Student: The target is mouse interleukin-15, an immune cytokine. The site spans helices, strands and loops, and is rich in glutamates.

Target: NWIDVRYDLEKIESLIQSIHIDTTLYTDSDFHPSCKVTAMNCFLLELQVILHEYSNMTLNETVRNVLYLANSTLSSNKNVAESGCKECEELEEKTFTEFLQSFIRIVQMFINTS

Starting antibody Fv: VH: EVQLVESGGGLVQPGGSLRLSCAASGFTFSSSRMNWVRQAPGKGLEWVSWIYRSGSRKYYADSVKGRFTISRDNAKNSLSLQMNSLRDEDTAVYYCARSRGSFSSNSLDVWGQGTTVTVSS VL: DIQMTQSPSSVSASVGDRVTITCRASQGIFNFIAWYQQKPGKAPKFLIYANSILESGVPSRFSGSGSGTDFTLTISSLQPEDFATYYCLQNVNLLFTFGGGTKVEIK

Predicted structure:
């Protein structure tokens, strides 16, 4: 569920205070509610970059949990088709800290609307 | 109707170079992440490389890193693999494959028929 | 890197048999596993994603199960068109890794 996803994202925020992350990620800071599933997919796809680029075991384990929990929760909402939404690569690249902050905001929106 | 067609394979000596191409049709190429996967004679499948929709990010298997370069031309609906410093173990059928754009179904869902590269001394 | 160990390397079976193929990942991959079927001289065909979800048009005799590091593809009643080589694929970290393959042969 989205509450567990938020908990894990906050754990990642805490972890990166001691792990230096230079990676910038495409980040939707201004997502429209009509594109919330598209935006969430972009956050999940971009988060996978961290698994490619870093080998910290606790970070990677937590990132994999986020990906699993979010994917499982989205799949229960089935095949929502959204149109007129930005491609992930059209989004501005932000620092990982800024990316996480935006990610937590969209998760909170999903929590508030369920 | 969705099709991927590879070309550019052939016989090359070790240390040589080849450039493979993949022509895409029947879908919005610029919205798809694209891959190369190879299969040596009588062997299993080995993922080679992956490229983001815009070409902004590229990833490689360790066995080819530094020698192979993936690229795409979204205006021409084409994917390319530049292969340099070829070795005997690079002998394989090379497949072009599409990744789905959705995280929930992120897998190699469409494949071409392959093009054969033979590296022989 | 995540290694995928697939077993058995081959199995001889008859039409109607239940066939079970396993893949073990070197570390947890949750449900980020897919399965492919490949016939000689052909490109692989996409069967299953997210461990257990069948691709459109795939017969219901195919099923995927498992969790964590241990995964299974099952063909509940083998048909003549199912004689092929099967591969698992992990996709948790975008460095896709295939298993070694399992050849299902006619007995």
């Amino acid at each position: 569920n989205w509450i567990d996803v938020r908990y894990d994202l906050e754990k990642i925020e805490s972890l990166i205070q001691s792990i230096h992350i230079d990676t910038t990620l495409y980040t939707d800071s201004d997502f429209h509610p009509s594109c919330k599933v598209t935006a969430m997919n972009c956050f999940l796809l971009e988060l996978q970059v961290i698994l490619h680029e870093y080998s910290n075991m606790t970070l990677n384990e937590t990132v994999r949990n986020v990906l699993y929990l979010a994917n499982s929760t989205l799949s229960s909402n089935k095949n929502v088709a959204e149109s007129g939404c930005k491609e992930c690569e059209e989004l501005e690249e932000k620092t990982f800290t800024e990316f996480l902050q935006s990610f937590i905001r969209i998760v909170q929106m999903f929590i508030n609307t369920s | 109707e969705v099709q991927l067609v590879e070309s550019g394979g052939g016989l090359v000596q070790p240390g040589g170079s080849l450039r493979l191409s993949c022509a895409a049709s029947g879908f919005t190429f610029s919205s798809s992440r694209m891959n190369w996967v190879r299969q040596a004679p009588g062997k299993g499948l080995e993922w080679v490389s992956w490229i983001y929709r815009s070409g902004s990010r590229k990833y490689y298997a360790d066995s080819v890193k530094g020698r192979f370069t993936i690229s795409r031309d979204n205006a021409k609906n084409s994917l390319s693999l530049q292969m340099n410093s070829l070795r005997d173990e690079d002998t394989a059928v090379y497949y072009c494959a599409r990744s789905r754009g959705s995280f929930s179904s992120n897998s190699l869902d469409v494949w071409g028929q392959g093009t054969t590269v033979t590296v022989s001394s | 890197d995540i290694q995928m160990t697939q077993s058995p390397s081959s199995v001889s079976a008859s039409v109607g048999d239940r066939v079970t193929i396993t893949c073990r990942a070197s570390q947890g991959i949750f449900n980020f596993i897919a399965w492919y079927q490949q016939k000689p001289g052909k490109a692989p065909k996409f069967l299953i994603y997210a461990n257990s979800i069948l691709e459109s048009g795939v017969p219901s005799r195919f099923s995927g199960s498992g969790s964590g590091t241990d995964f299974t593809l099952t063909i509940s009643s083998l048909q003549p068109e199912d004689f092929a080589t099967y591969y698992c694929l992990q996709n948790v970290n975008l460095l896709f890794t295939f298993g070694g393959g399992t050849k299902v042969e006619i007995k």

Tutor: All structures and binding changes here are computed from modelled interfaces, not measured. HC and LC mark the binder's heavy and light chains, each numbered sequentially; unprefixed residues are the target's. Each step is compared with the baseline, the best design so far.

Student: What about HC S56Y, HC F103Y and LC F30D? HC S56 hydrogen-bonds to Y26, HC F103 lies against a patch around L45, and LC F30 meets R64 and Y68.

Tutor: Predicted affinity falls. No reliable pose emerges, and no single swap can be blamed.

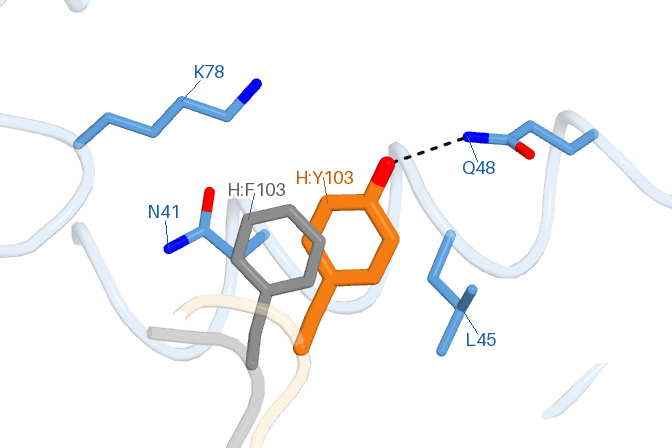
HC F103Y near N41, L45, Q48 and K78, with the old side chain gray, the new orange and target residues blue. Only one of the repeated predictions is pictured each time, with dashes for its possible hydrogen bonds; a bond that most other predictions lack is treated as absent in the text.

Student: And HC Y59V, where the tyrosine rests on H52?

Tutor: It probably ranks worse, so the baseline stays. The pose is uncertain, but valine may be too short to reach H52.

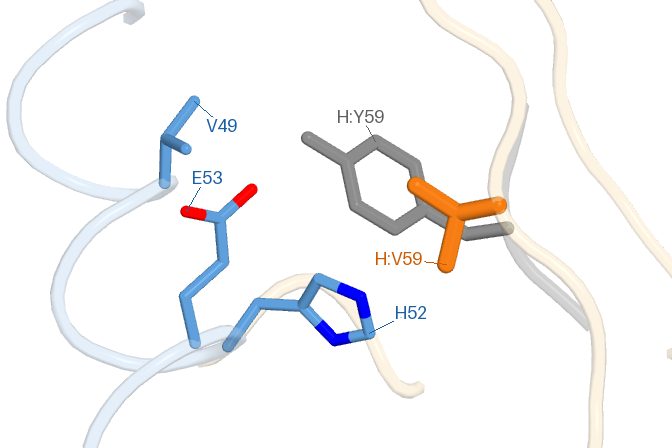
HC Y59V with V49, H52 and E53.

Student: Next come HC Y52R, HC G101S and LC S52D. HC Y52 touches Y26 and E89 and hydrogen-bonds to E46, HC G101 grazes L45, and LC S52 has no lasting contact.

Tutor: Predicted affinity rises, making this the baseline. In a shifted pose, HC R52 keeps Y26 and takes over salt bridges to E46 and E93 from HC R57. HC S101 hydrogen-bonds to the C88 and E89 backbones, while LC D52 stays free. Arginine plausibly suits this acidic patch, though the swaps share the credit.

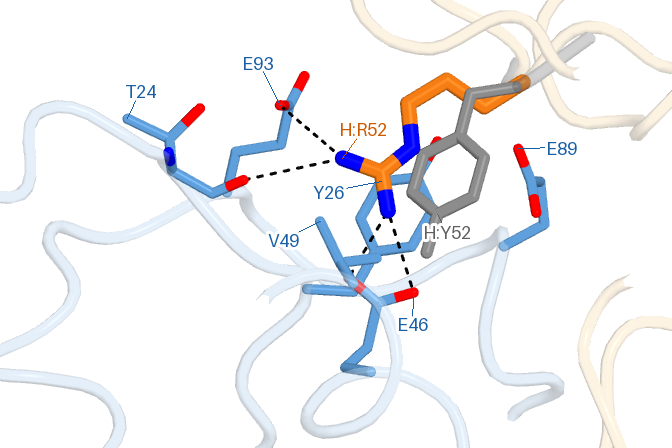
HC Y52R with Y26, E46, E89 and E93.

Student: LC F30 now sits against N71 and S75. What does LC F30Y do?

Tutor: Predicted affinity holds level, so the swap is dropped. Tyrosine meets Y68 and hydrogen-bonds to the R64 backbone, but losses at E89 may offset that.

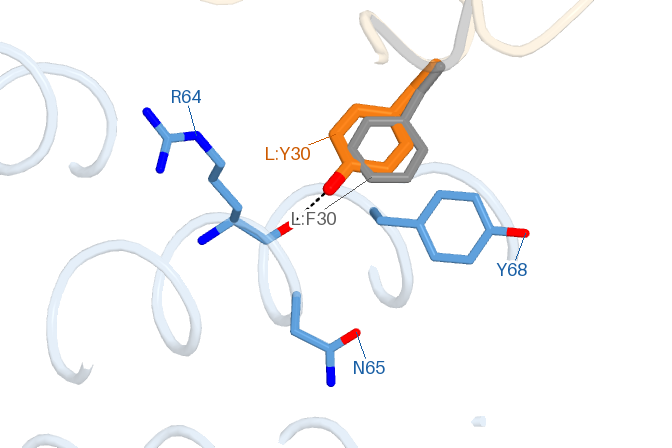
LC F30Y with R64, N65 and Y68.

Student: And HC S31I, where serine only brushes E89?

Tutor: It ranks about the same and isn't kept. Isoleucine leans on E87, while hydrogen bonds elsewhere disappear, perhaps an even trade.

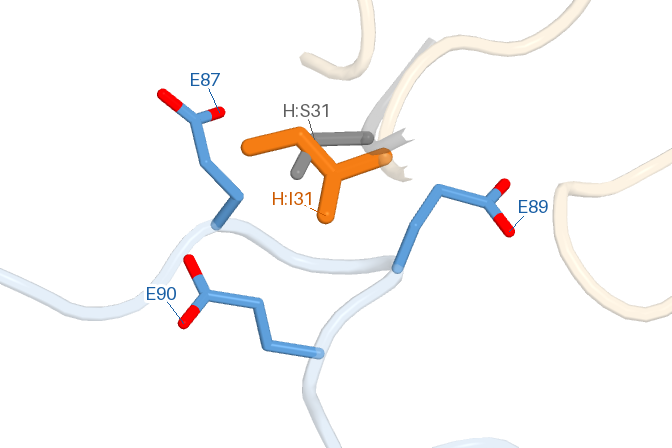
HC S31I with E87, E89 and E90.

Student: How about HC S101F, LC F30S and LC L94S? HC S101 holds C88 and E89, LC F30 touches N71 and S75, and LC L94 nestles among L45, Q48, V49 and H52.

Tutor: This step scores far below the baseline, with no dependable pose. The serines may sacrifice nonpolar packing and phenylalanine may crowd the backbone, but those effects can't be separated.

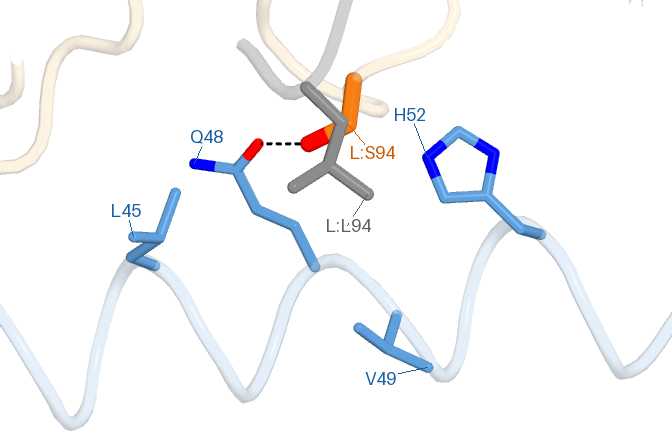
LC L94S with L45, Q48, V49 and H52.

Student: What of HC R53K, HC S56Y and LC F30H? HC R53 touches Y26 and bonds to the E89 and L91 backbones, HC S56 bonds to E93, and LC F30 still meets N71 and S75.

Tutor: Predicted affinity is essentially unchanged, and the baseline stands. The pose moves: lysine keeps E89, tyrosine skims E93 and histidine finds Y68. New hydrogen bonds elsewhere may compensate for those lost.

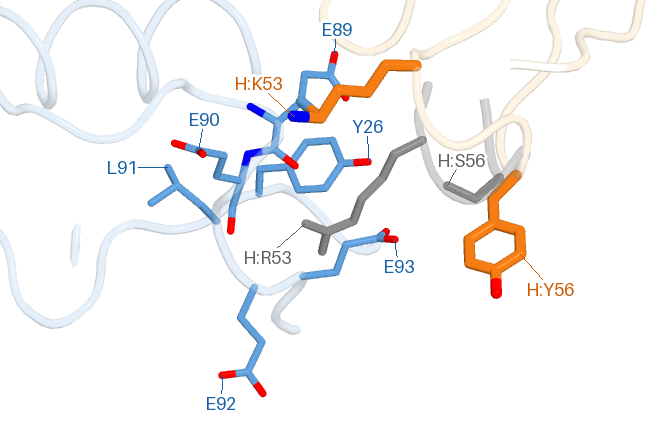
HC R53K and HC S56Y with Y26, E89, L91 and E93.

Student: HC R33 forms a salt bridge with E89. What happens with HC R33M?

Tutor: It roughly ties and is set aside. Methionine just grazes L45, but the pose shifts and HC R52 pairs with E89, possibly covering the loss.

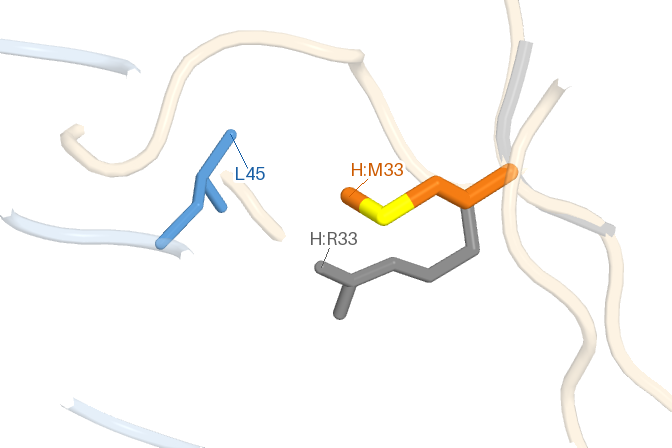
HC R33M beside L45.

Student: Consider HC R53A, HC S54N and HC F103L. HC R53 contacts Y26, E89 and L91, HC S54 bonds to E93, and HC F103 lies against N41, L44, L45 and N71.

Tutor: Predicted affinity increases, and all three carry forward. Alanine rests on E89, asparagine hydrogen-bonds to both Y26 and E93, and leucine has no stable partner. HC S101 and HC S102 gain backbone bonds to E87. The added polar contacts may outweigh the lost packing, though no swap is isolated.

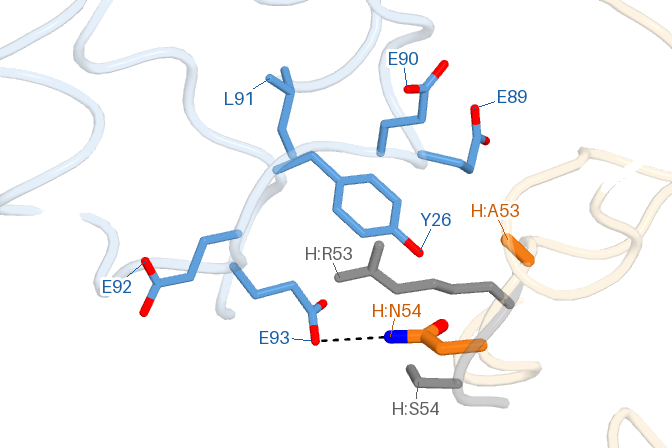
HC R53A and HC S54N with Y26, E89 and E93.

Student: Then HC A53R, HC S102Q and LC V92N? HC A53 touches E89, HC S102 hydrogen-bonds to E87, and the LC V92 backbone bonds to Q48.

Tutor: That ranks worse and is discarded. Arginine regains Y26 and L91, and LC N92 keeps the Q48 bond. However, glutamine hardly reaches E87 and HC N54 loses its bond to Y26, which may explain the drop.

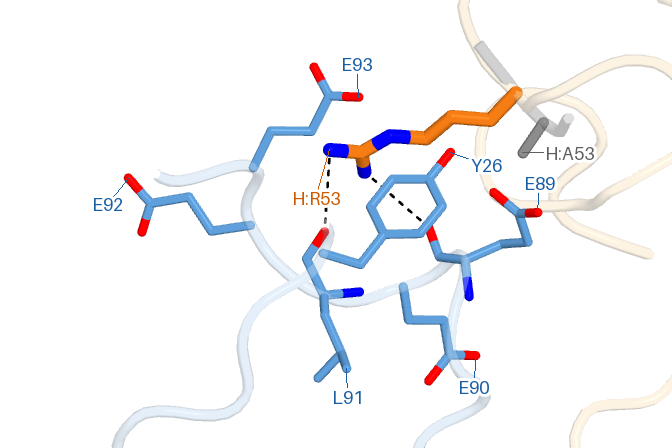
HC A53R with Y26, E89 and L91.

Student: LC F30 now spreads over Y68, N71, S72 and S75. How does LC F30L fare?

Tutor: Predicted affinity decreases, so phenylalanine stays. Leucine keeps only N71, suggesting that a flat ring covers this helix better.

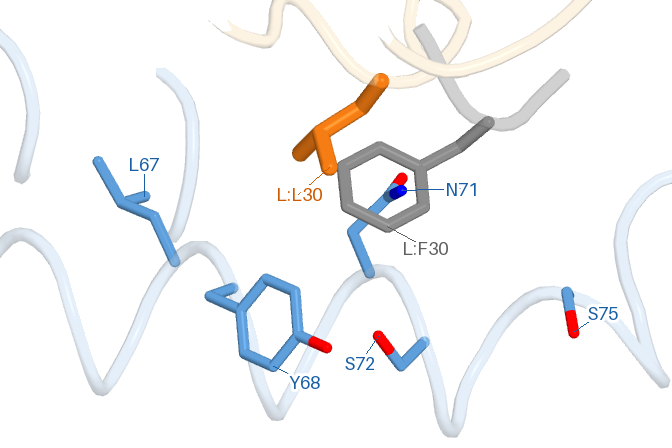
LC F30L with Y68, N71, S72 and S75.

Student: And HC R100N, where arginine merely brushes E87?

Tutor: It scores below the baseline, which stands. Asparagine also brushes E87, so direct contacts explain little. HC S101 loses its backbone bond to E87, and removing positive charge near glutamates may matter.

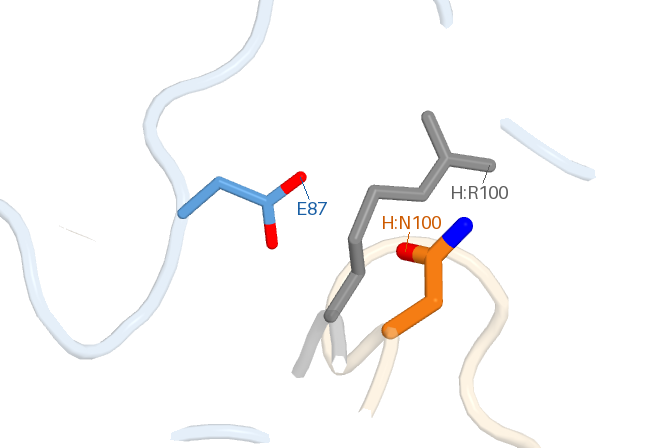
HC R100N beside E87.

Student: What about HC S31H, HC S102N and LC D52Q? HC S31 skims E89 and E90, HC S102 bonds to E87, and LC D52 now bonds to N79.

Tutor: Predicted affinity stays about level, so none is kept. Histidine rests on E90, asparagine preserves the E87 bonds, and glutamine bonds to K78. These look like comparable polar contacts.

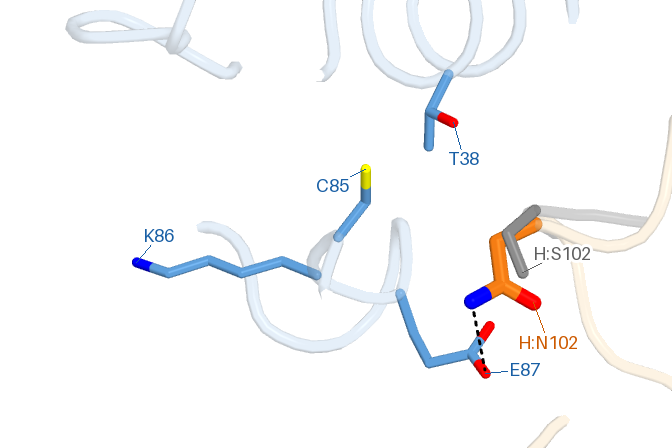
HC S102N with T38, C85, K86 and E87.

Student: HC N106 makes no consistent contact. What does HC N106Y do?

Tutor: It ranks better and becomes the baseline. Tyrosine lies against L45 and E89 and hydrogen-bonds to E89, while HC S56 and HC Y59 gain bonds to E93 and E53, respectively. A ring with a hydroxyl probably suits this partly nonpolar, partly charged spot.

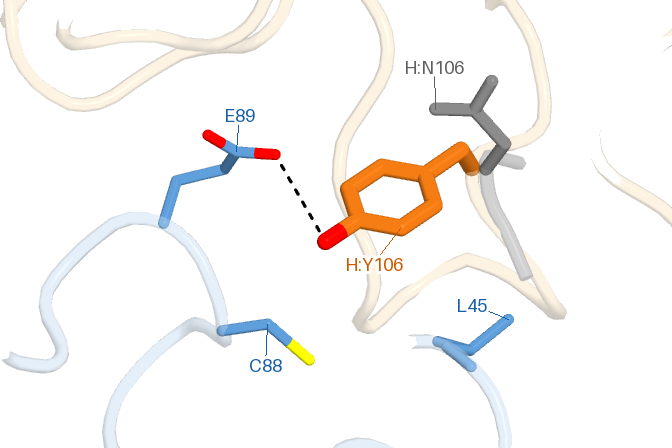
HC N106Y with L45, C88 and E89.

Student: Which design is best overall?

Tutor: This one, which ranks far better than the start and has a confidently predicted interface: VH: EVQLVESGGGLVQPGGSLRLSCAASGFTFSSSRMNWVRQAPGKGLEWVSWIRANGSRKYYADSVKGRFTISRDNAKNSLSLQMNSLRDEDTAVYYCARSRSSLSSYSLDVWGQGTTVTVSS VL: DIQMTQSPSSVSASVGDRVTITCRASQGIFNFIAWYQQKPGKAPKFLIYANDILESGVPSRFSGSGSGTDFTLTISSLQPEDFATYYCLQNVNLLFTFGGGTKVEIK

It carries HC Y52R, HC R53A, HC S54N, HC G101S, HC F103L, HC N106Y and LC S52D.

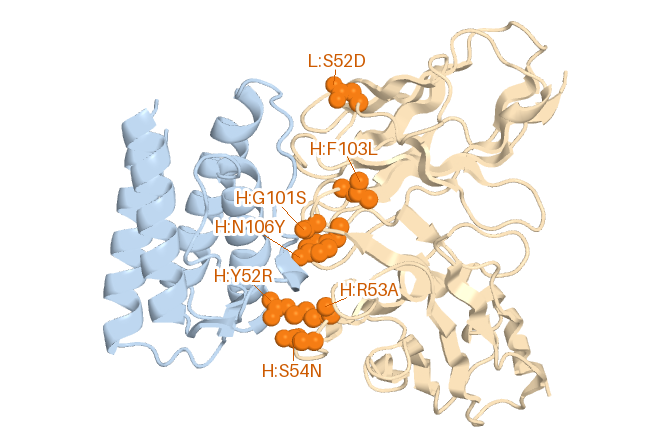
The final complex, with the target pale blue, the binder pale orange and changed side chains as orange spheres.

Student: So what does this target want?

Tutor: The predictions favor positive charge facing the glutamates: HC R52 at E46 and E93, HC R57 at E53 and HC R100 near E87. HC R33 pairs with E89 but appears replaceable. They also favor compact hydrogen-bonding residues, with HC N54 at Y26 and E93, and HC S101 and HC S102 at E87.

For packing, they favor HC Y106 across L45 and E89, an aromatic at LC 30, LC L94 against Q48, V49 and H52, and probably HC Y59 on H52. They disfavor leucine at LC 30 and asparagine at HC 100. Bulk at HC 101, glutamine at HC 102 and serine at LC 94 also look worth avoiding, though that evidence comes only from combined swaps.